Editing a minibinder against an Achromatium ribonuclease P protein

A surface that mixes arginines and lysines with exposed aromatic rings asks two things of a binder: polar partners for the charges, and a close nonpolar fit over the rings. This site, on the ribonuclease P protein component of an unclassified Achromatium, posed both problems to a 68-residue minibinder. All structures and binding effects described here were computed, and none was measured.

Target sequence: MDTQKQLKFPKTARLRSKSEYQAVFSFSCKVVSHILIVFAKPNTHDSARLGLAISRRCSKLAVERNRIKRVLRQAFRLIRYQLPKLDLVVVCKPVASQVTNSVLSDAFLTQITKVCRRSCAELS

Starting binder: QSEEEIEALYKKVYKKLKKKLGEENGEIVMNVFQGFFEDGDEDGEETPESMEEFADSLAEAFKKRLQQ

The two are predicted to dock like this:
Amino acid sequence: MDTQKQLKFPKTARLRSKSEYQAVFSFSCKVVSHILIVFAKPNTHDSARLGLAISRRCSKLAVERNRIKRVLRQAFRLIRYQLPKLDLVVVCKPVASQVTNSVLSDAFLTQITKVCRRSCAELS
Amino acid sequence: QSEEEIEALYKKVYKKLKKKLGEENGEIVMNVFQGFFEDGDEDGEETPESMEEFADSLAEAFKKRLQQ
Repeated sequence: MDTQKQLKFPKTARLRSKSEYQAVFSFSCKVVSHILIVFAKPNTHDSARLGLAISRRCSKLAVERNRIKRVLRQAFRLIRYQLPKLDLVVVCKPVASQVTNSVLSDAFLTQITKVCRRSCAELS
Repeated sequence: QSEEEIEALYKKVYKKLKKKLGEENGEIVMNVFQGFFEDGDEDGEETPESMEEFADSLAEAFKKRLQQ
């Protein structure tokens, strides 16, 4: 197994289509912080999947949007197979562009833990 | 699509989302909508109609979850 391949964010870990994003909102459970919001919906795939919503409304600087994406994707990749089978959409608030990589990663992991403990699959 | 046309579409969509969902929720859905299209660098071009259709579908999905 290629170690560089394990660092990549594979297509099977991503939400990519309009219908996949819409589906998360139709069912969704939501957890909110001052940095970011996580929406979740159970899926029938082999693992958790991540969709990001990081726009110019979060930061007008492309370098900052790309930084946020890299931090979140890396954090997700490391825990992906330990999570329940959830489709997750993460919306970043403007504060996300103002915090360090460590703070951003910790905020993300905290919200993911909350979503998993609430078990959006257990909601009726 | 020119940058001016995209910005005009975004303004139109945002007004609709705020009217349907309120200020806070309209902002959230607008972030998802705008982030979806701004993440892709090299996809085929979307028509304004398909973009508005997606915005409507997101708003409807979000509104459905707001109802008890």

The starting design met the target mainly through its second and third helices. It served as the first incumbent, meaning the best design so far, from which each candidate was made and against which it was judged. Edits always refer to binder residues.

Candidate 1, Q34->M/F36->Y, gave predicted affinity parity. In helix 2, methionine lay against target R57 as glutamine had. Tyrosine kept the ring's contacts with target S17, K18 and Y21 and added hydrogen bonding to the target backbone at R16 and K18. Binder N31 gained a bond to the backbone of target C92, while binder L58 lost touch with target Q22. The incumbent stayed.

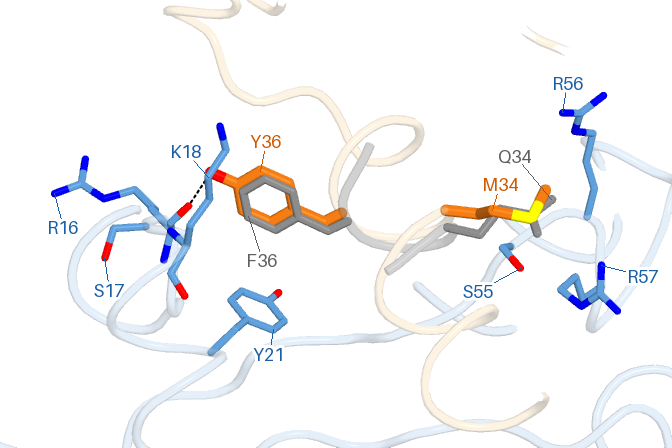
Q34->M/F36->Y near target R16, K18, Y21 and R57, with old side chains gray, new ones orange and target residues blue. Only one of the repeated predictions is pictured each time, with dashes for its possible hydrogen bonds; the text follows the consensus of the predictions, so the two can differ.

Following E3->R/F54->M in candidate 2, the target was predicted to be bound far worse than by the incumbent. Binder E3 in helix 1 had no steady target contact, whereas F54 in helix 3 rested against target K18. The candidate could not be placed reliably, so its contacts were unknown. Loss of the ring was a plausible cause, though the charge reversal could not be excluded.

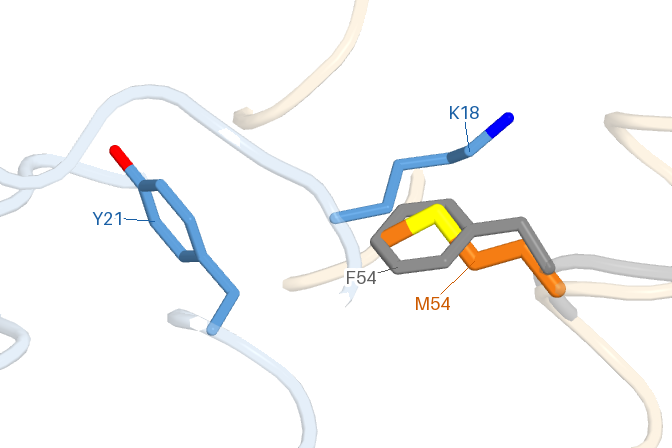
F54->M beside target K18 and Y21.

With M30->K/N31->D installed, candidate 3 was modelled as a far inferior binder. Both original helix 2 residues had touched target R57, and the asparagine also met target V91 and hydrogen-bonded to target S55. No trustworthy complex emerged. Lysine may have been repelled by the arginine, and aspartate would lack the amide's ability to donate hydrogen bonds.

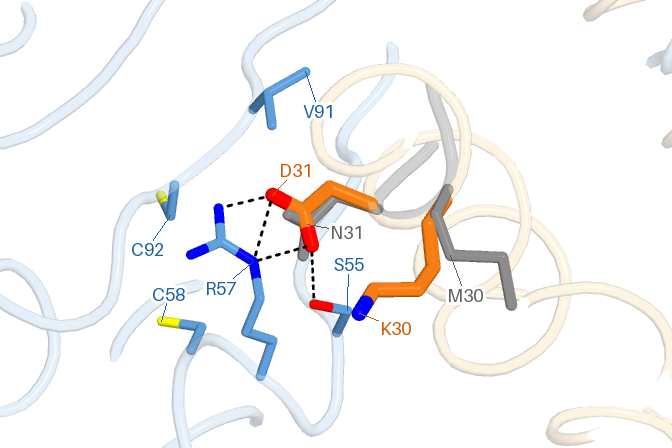
M30->K/N31->D with target S55, R57, V91 and C92.

When E7->R/A61->F was made in candidate 4, predicted binding was much poorer. Binder E7 in helix 1 had no lasting target partner, but A61 in helix 3 sat against target Q22, F25 and S26. The new arrangement was uncertain, although a phenyl ring could well have crowded a space that suited a methyl group.

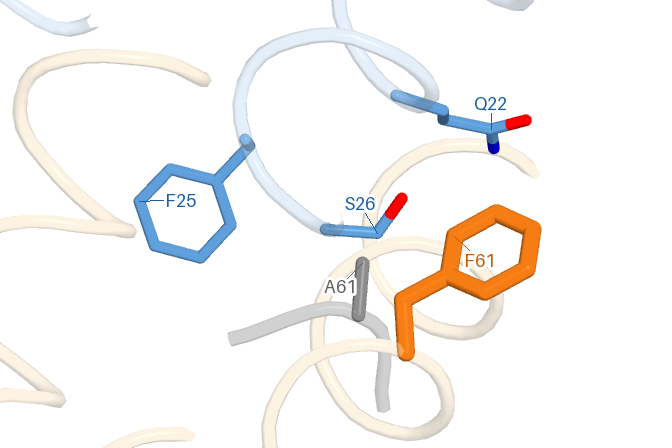
A61->F beside target Q22, F25 and S26.

Candidate 5, E27->D/E38->V, gave a predicted affinity loss. In helix 2, binder E27 had formed a salt bridge with target R57, and E38 had lain along target R56 and bonded to its backbone. Aspartate has less reach and valine has no polar tip, so either contact could have suffered, but no dependable structure was available to show it.

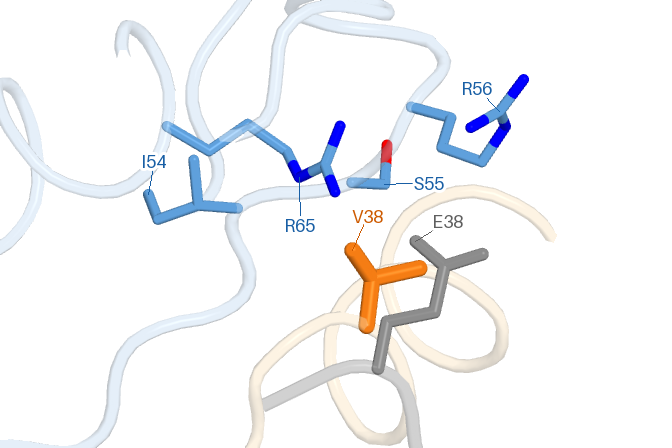
E38->V with target I54, S55, R56 and R65.

Following E27->S/F36->Y in candidate 6, the target was expected to be bound worse than by the incumbent. The salt bridge to target R57 became a hydrogen bond from serine, and binder A61 lost contact with target Q22. Tyrosine again reached the target backbone at R16 and K18. Since it had been tolerated in candidate 1, the missing charge at binder position 27 seemed the likelier cause.

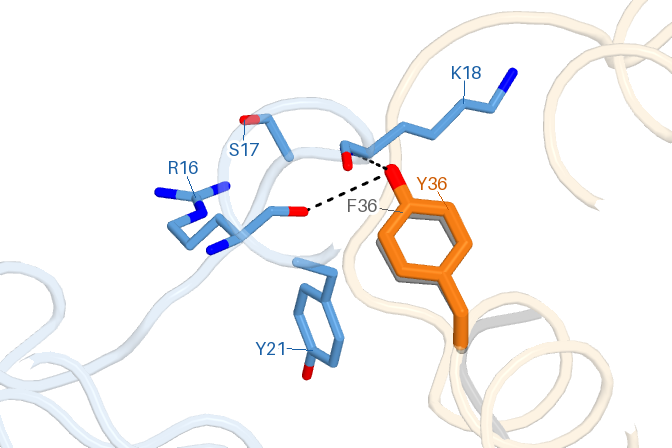
F36->Y with target R16, S17, K18 and Y21.

With F37->R/R65->K installed, candidate 7 was predicted to be an inferior binder. Binder F37 in helix 2 had leaned on target K18. Binder R65 in helix 3 had bonded to the backbone of target S28 and touched target F39, close to the like charge of target K30. The candidate's placement was unresolved, but the edits may have introduced repulsion at the first site while retaining it at the second.

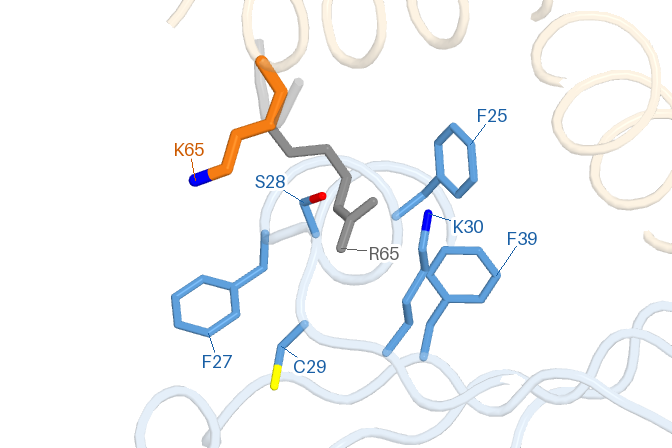
Binder R65->K near target F25, S28, K30 and F39.

When L58->Q/A61->I was made in candidate 8, computed binding was much poorer. Both helix 3 residues had contacted target Q22, with the alanine also against target F25 and S26. No reliable model of the new contacts was obtained. A polar amide and a bulky branched side chain may each have fitted this partly aromatic surface badly.

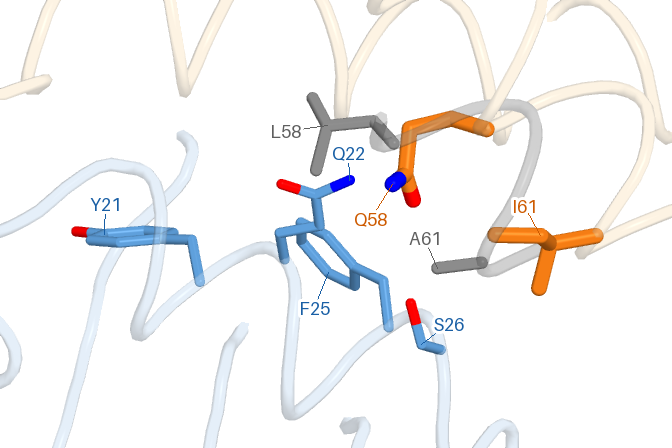
L58->Q/A61->I with target Y21, Q22, F25 and S26.

Candidate 9, N31->P/F54->H, gave a large predicted affinity loss. It removed the amide that bonded to target S55 and put a more polar ring in place of the one against target K18. Proline could also have distorted binder helix 2, although the complex was too uncertain to confirm any of these causes.

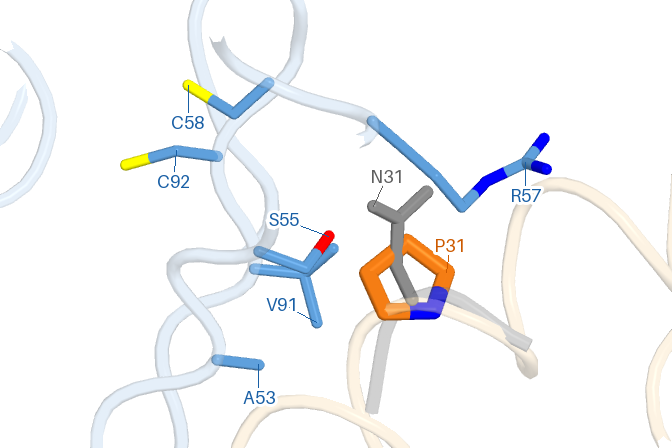
N31->P with target A53, S55, R57, V91 and C92.

Following E7->K/F36->T in candidate 10, the target was predicted to be bound far worse. Of the edited residues, only F36 had made steady contact, with target S17, K18 and Y21. Threonine probably could not cover the same surface, and it favors helices less, but the candidate had no well-defined position on the target to inspect.

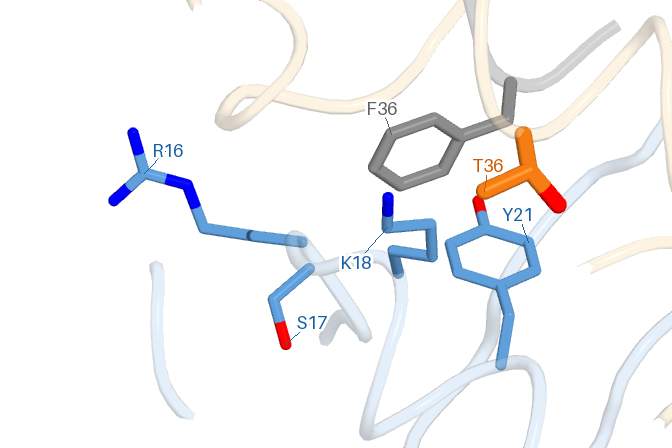
F36->T with target R16, S17, K18 and Y21.

With E7->Q/V32->I/F36->E/E46->D installed, candidate 11 was modelled as far inferior. Binder V32 in helix 2 had fitted against target F25 and A53, and E46 in the binder's loop had formed a salt bridge with target K18. The edits enlarged the first, shortened the second and swapped the ring at position 36 for a charge. Without a credible bound structure, the blame could not be divided.

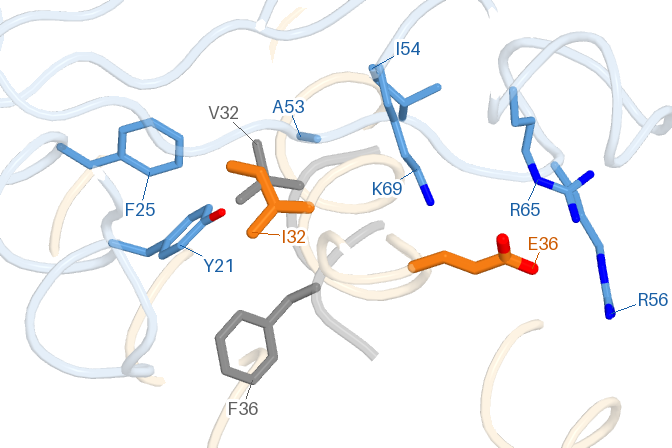
V32->I/F36->E laid onto the incumbent's pose, near target Y21, F25, A53, R65 and K69.

When G35->S/S57->G was made in candidate 12, predicted binding was better. Glycine in helix 2 had only grazed target I54 and S55, whereas serine settled against both and against target A53. Binder I28 gained contact with target V91, and binder N31 bonded to the target backbone at S55 and C92. Binder position 57, in helix 3, only brushed target Q22 before and after. This suggested that the new serine filled a small gap, though neither edit was tested alone. Both were carried into the new incumbent.

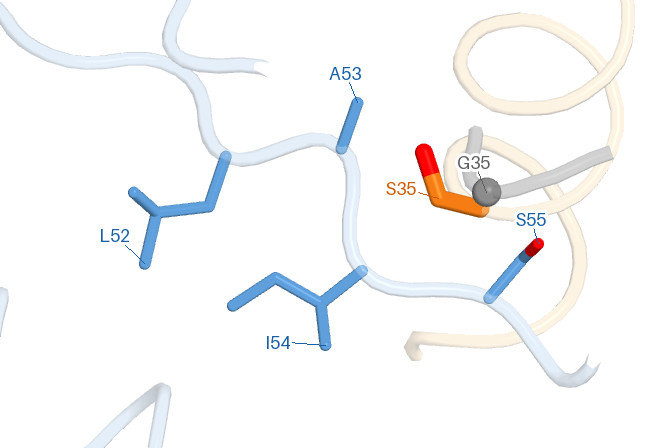
G35->S with target L52, A53, I54 and S55.

Candidate 13, L58->M/A61->S, gave a large predicted affinity loss. Methionine kept leucine's contacts with target Q22 and F25 but lost the one with target Y21. Serine stayed against target F25 and S26 and bonded to the backbone of target Q22. Binder F36 gained contact with target R16, while binder F37 left target K18. The new hydrogen bond may not have repaid a poorer nonpolar fit, but these modest shifts did not fully explain the size of the loss.

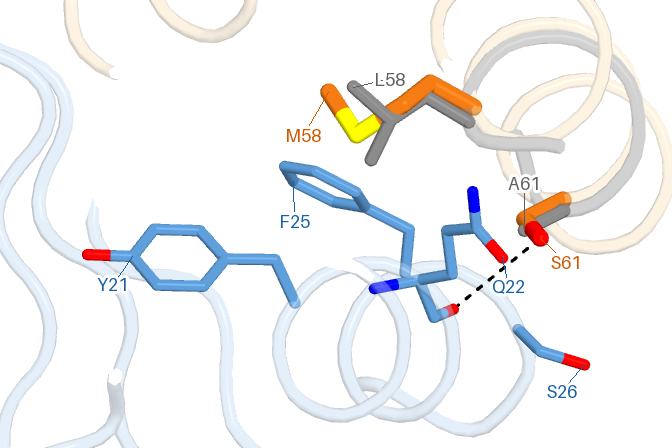
L58->M/A61->S with target Y21, Q22, F25 and S26.

Following F36->Y/R65->M in candidate 14, the target was predicted to be bound better than by the incumbent. Tyrosine kept the ring contacts and bonded to the backbone of target R16. Methionine lay against target S28, K30 and F39, giving up arginine's contacts with target F25 and F27, and binder A61 lost target Q22. Relief of repulsion from target K30 plausibly helped, since the tyrosine had brought no net gain in earlier pairings. This candidate became the incumbent.

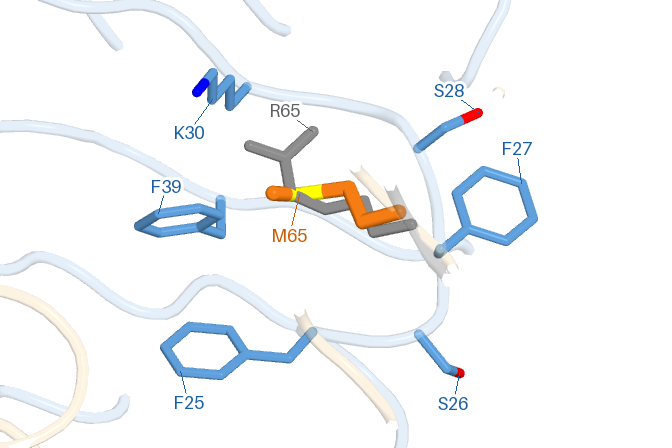
Binder R65->M near target F25, F27, S28, K30 and F39.

With I28->V/V32->E/F54->Q/F62->W installed, candidate 15 was expected to be a far inferior binder. In helix 2, binder I28 had covered target I37, F39 and V91, and binder V32 had met target F25 and A53. In helix 3, binder F54 had touched target K18, Y21 and Q22, and binder F62 target F25 and F39. No convincing complex was found. Burying a glutamate was one likely cost among several changes to this nonpolar face.

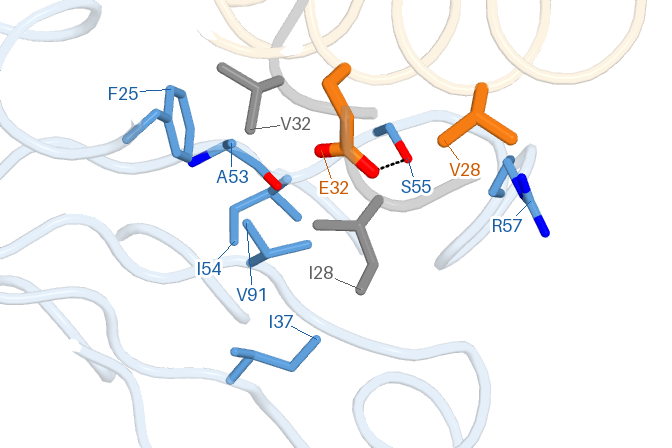
I28->V/V32->E with target F25, I37, A53 and V91.

When G26->A/Q34->E/F37->Y/S50->N was made in candidate 16, computed binding was better. Where glutamine had simply rested on target S55 and R57, glutamate hydrogen-bonded to the first and formed a salt bridge with the second. Binder Y37 only skimmed target K18, a looser contact than before. Binder position 50 remained marginal to that lysine, and position 26 still had no steady contact, though alanine may have stabilized helix 2.

Nearby, binder N31 gained contact with target A53 and R57, and binder S35 traded packing against target I54 and S55 for a bond to the backbone of target L52. Binder Y14 lost its hydrogen bond to target R57. The new charge pair was an appealing but unisolated explanation, and all four edits passed into the incumbent.

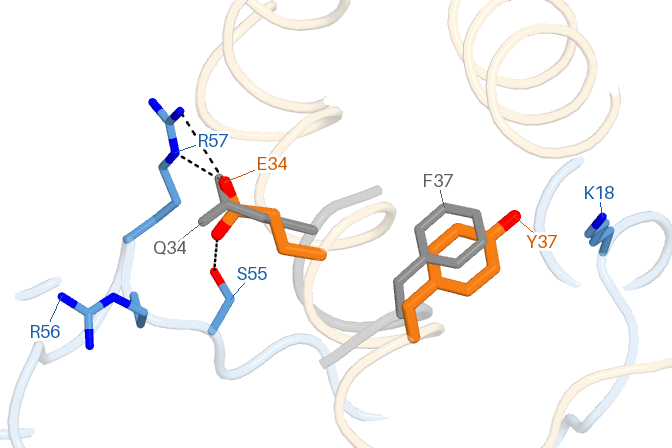
Q34->E/F37->Y with target K18, S55, R56 and R57.

Candidate 17, I6->T/K19->R, gave predicted affinity parity. Neither helix 1 position held a steady target contact before or after, which was consistent with the lack of effect. The edits were not kept.

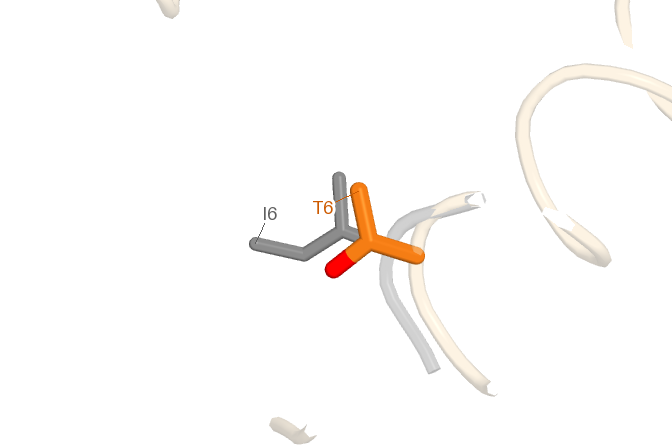
I6->T, with no target residue near enough to be drawn.

Following Y14->E/G40->V in candidate 18, the target was predicted to be bound worse. The helix 1 tyrosine had lain against target R57, and glutamate replaced that packing with a salt bridge. Valine in the loop just reached target R16 and Y21, where glycine had made no steady contact. Binder E34 gained packing against target R57 but lost its bond to target S55, and binder V32 lost target Y21. Another acid may have added little at an arginine already paired, or the loop may have needed glycine's flexibility.

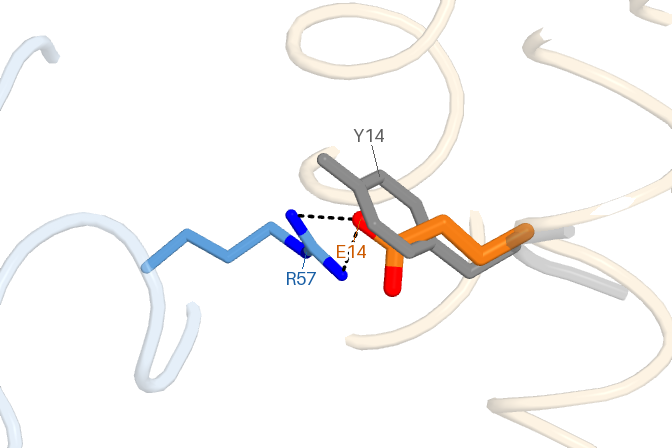
Y14->E beside target R57.

The best design overall was candidate 16, carrying G26->A/Q34->E/G35->S/F36->Y/F37->Y/S50->N/S57->G/R65->M. It was predicted to bind far better than the starting design, and its interface was modelled with confidence.

Final binder: QSEEEIEALYKKVYKKLKKKLGEENAEIVMNVFESYYEDGDEDGEETPENMEEFADGLAEAFKKMLQQ

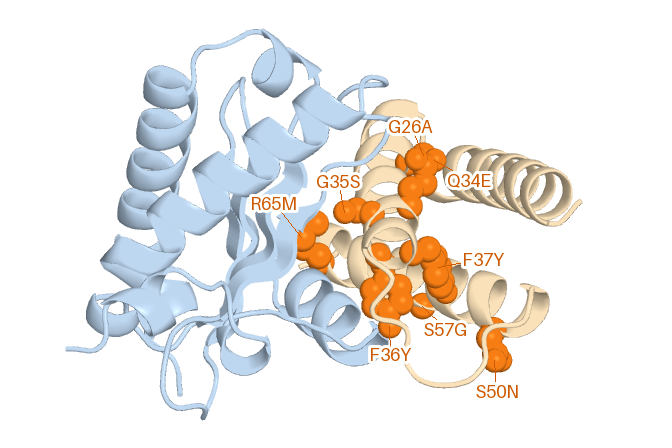
The final complex, with the target pale blue, the binder pale orange and side chains that differ from the start as orange spheres.

Taken together, the predictions favored a closely fitted nonpolar face, with binder I28, V32, F54, L58, A61 and F62 covering the region around target Y21, F25, F39 and V91. They favored keeping binder position 61 small and nonpolar, positions 36 and 54 aromatic, and position 65 uncharged beside target K30. Along the target backbone, they favored compact hydrogen-bonding side chains, with binder N31 reaching target S55 and C92, and binder S35 reaching target L52 and I54.

Around that face, the favored design matched acids to bases. Binder E27 and E34 paired with target R57, which binder Y14 and M30 also flanked, while binder E38, D39, D41 and E46 paired with target R65, K69, R14 and K18, respectively. Because edits always came in groups, each positional preference remained an inference. Within that limit, the predictions argued against shortening or neutralizing binder E27, replacing N31, removing the rings at positions 14, 36 or 54, and adding bulk or polarity to the nonpolar face.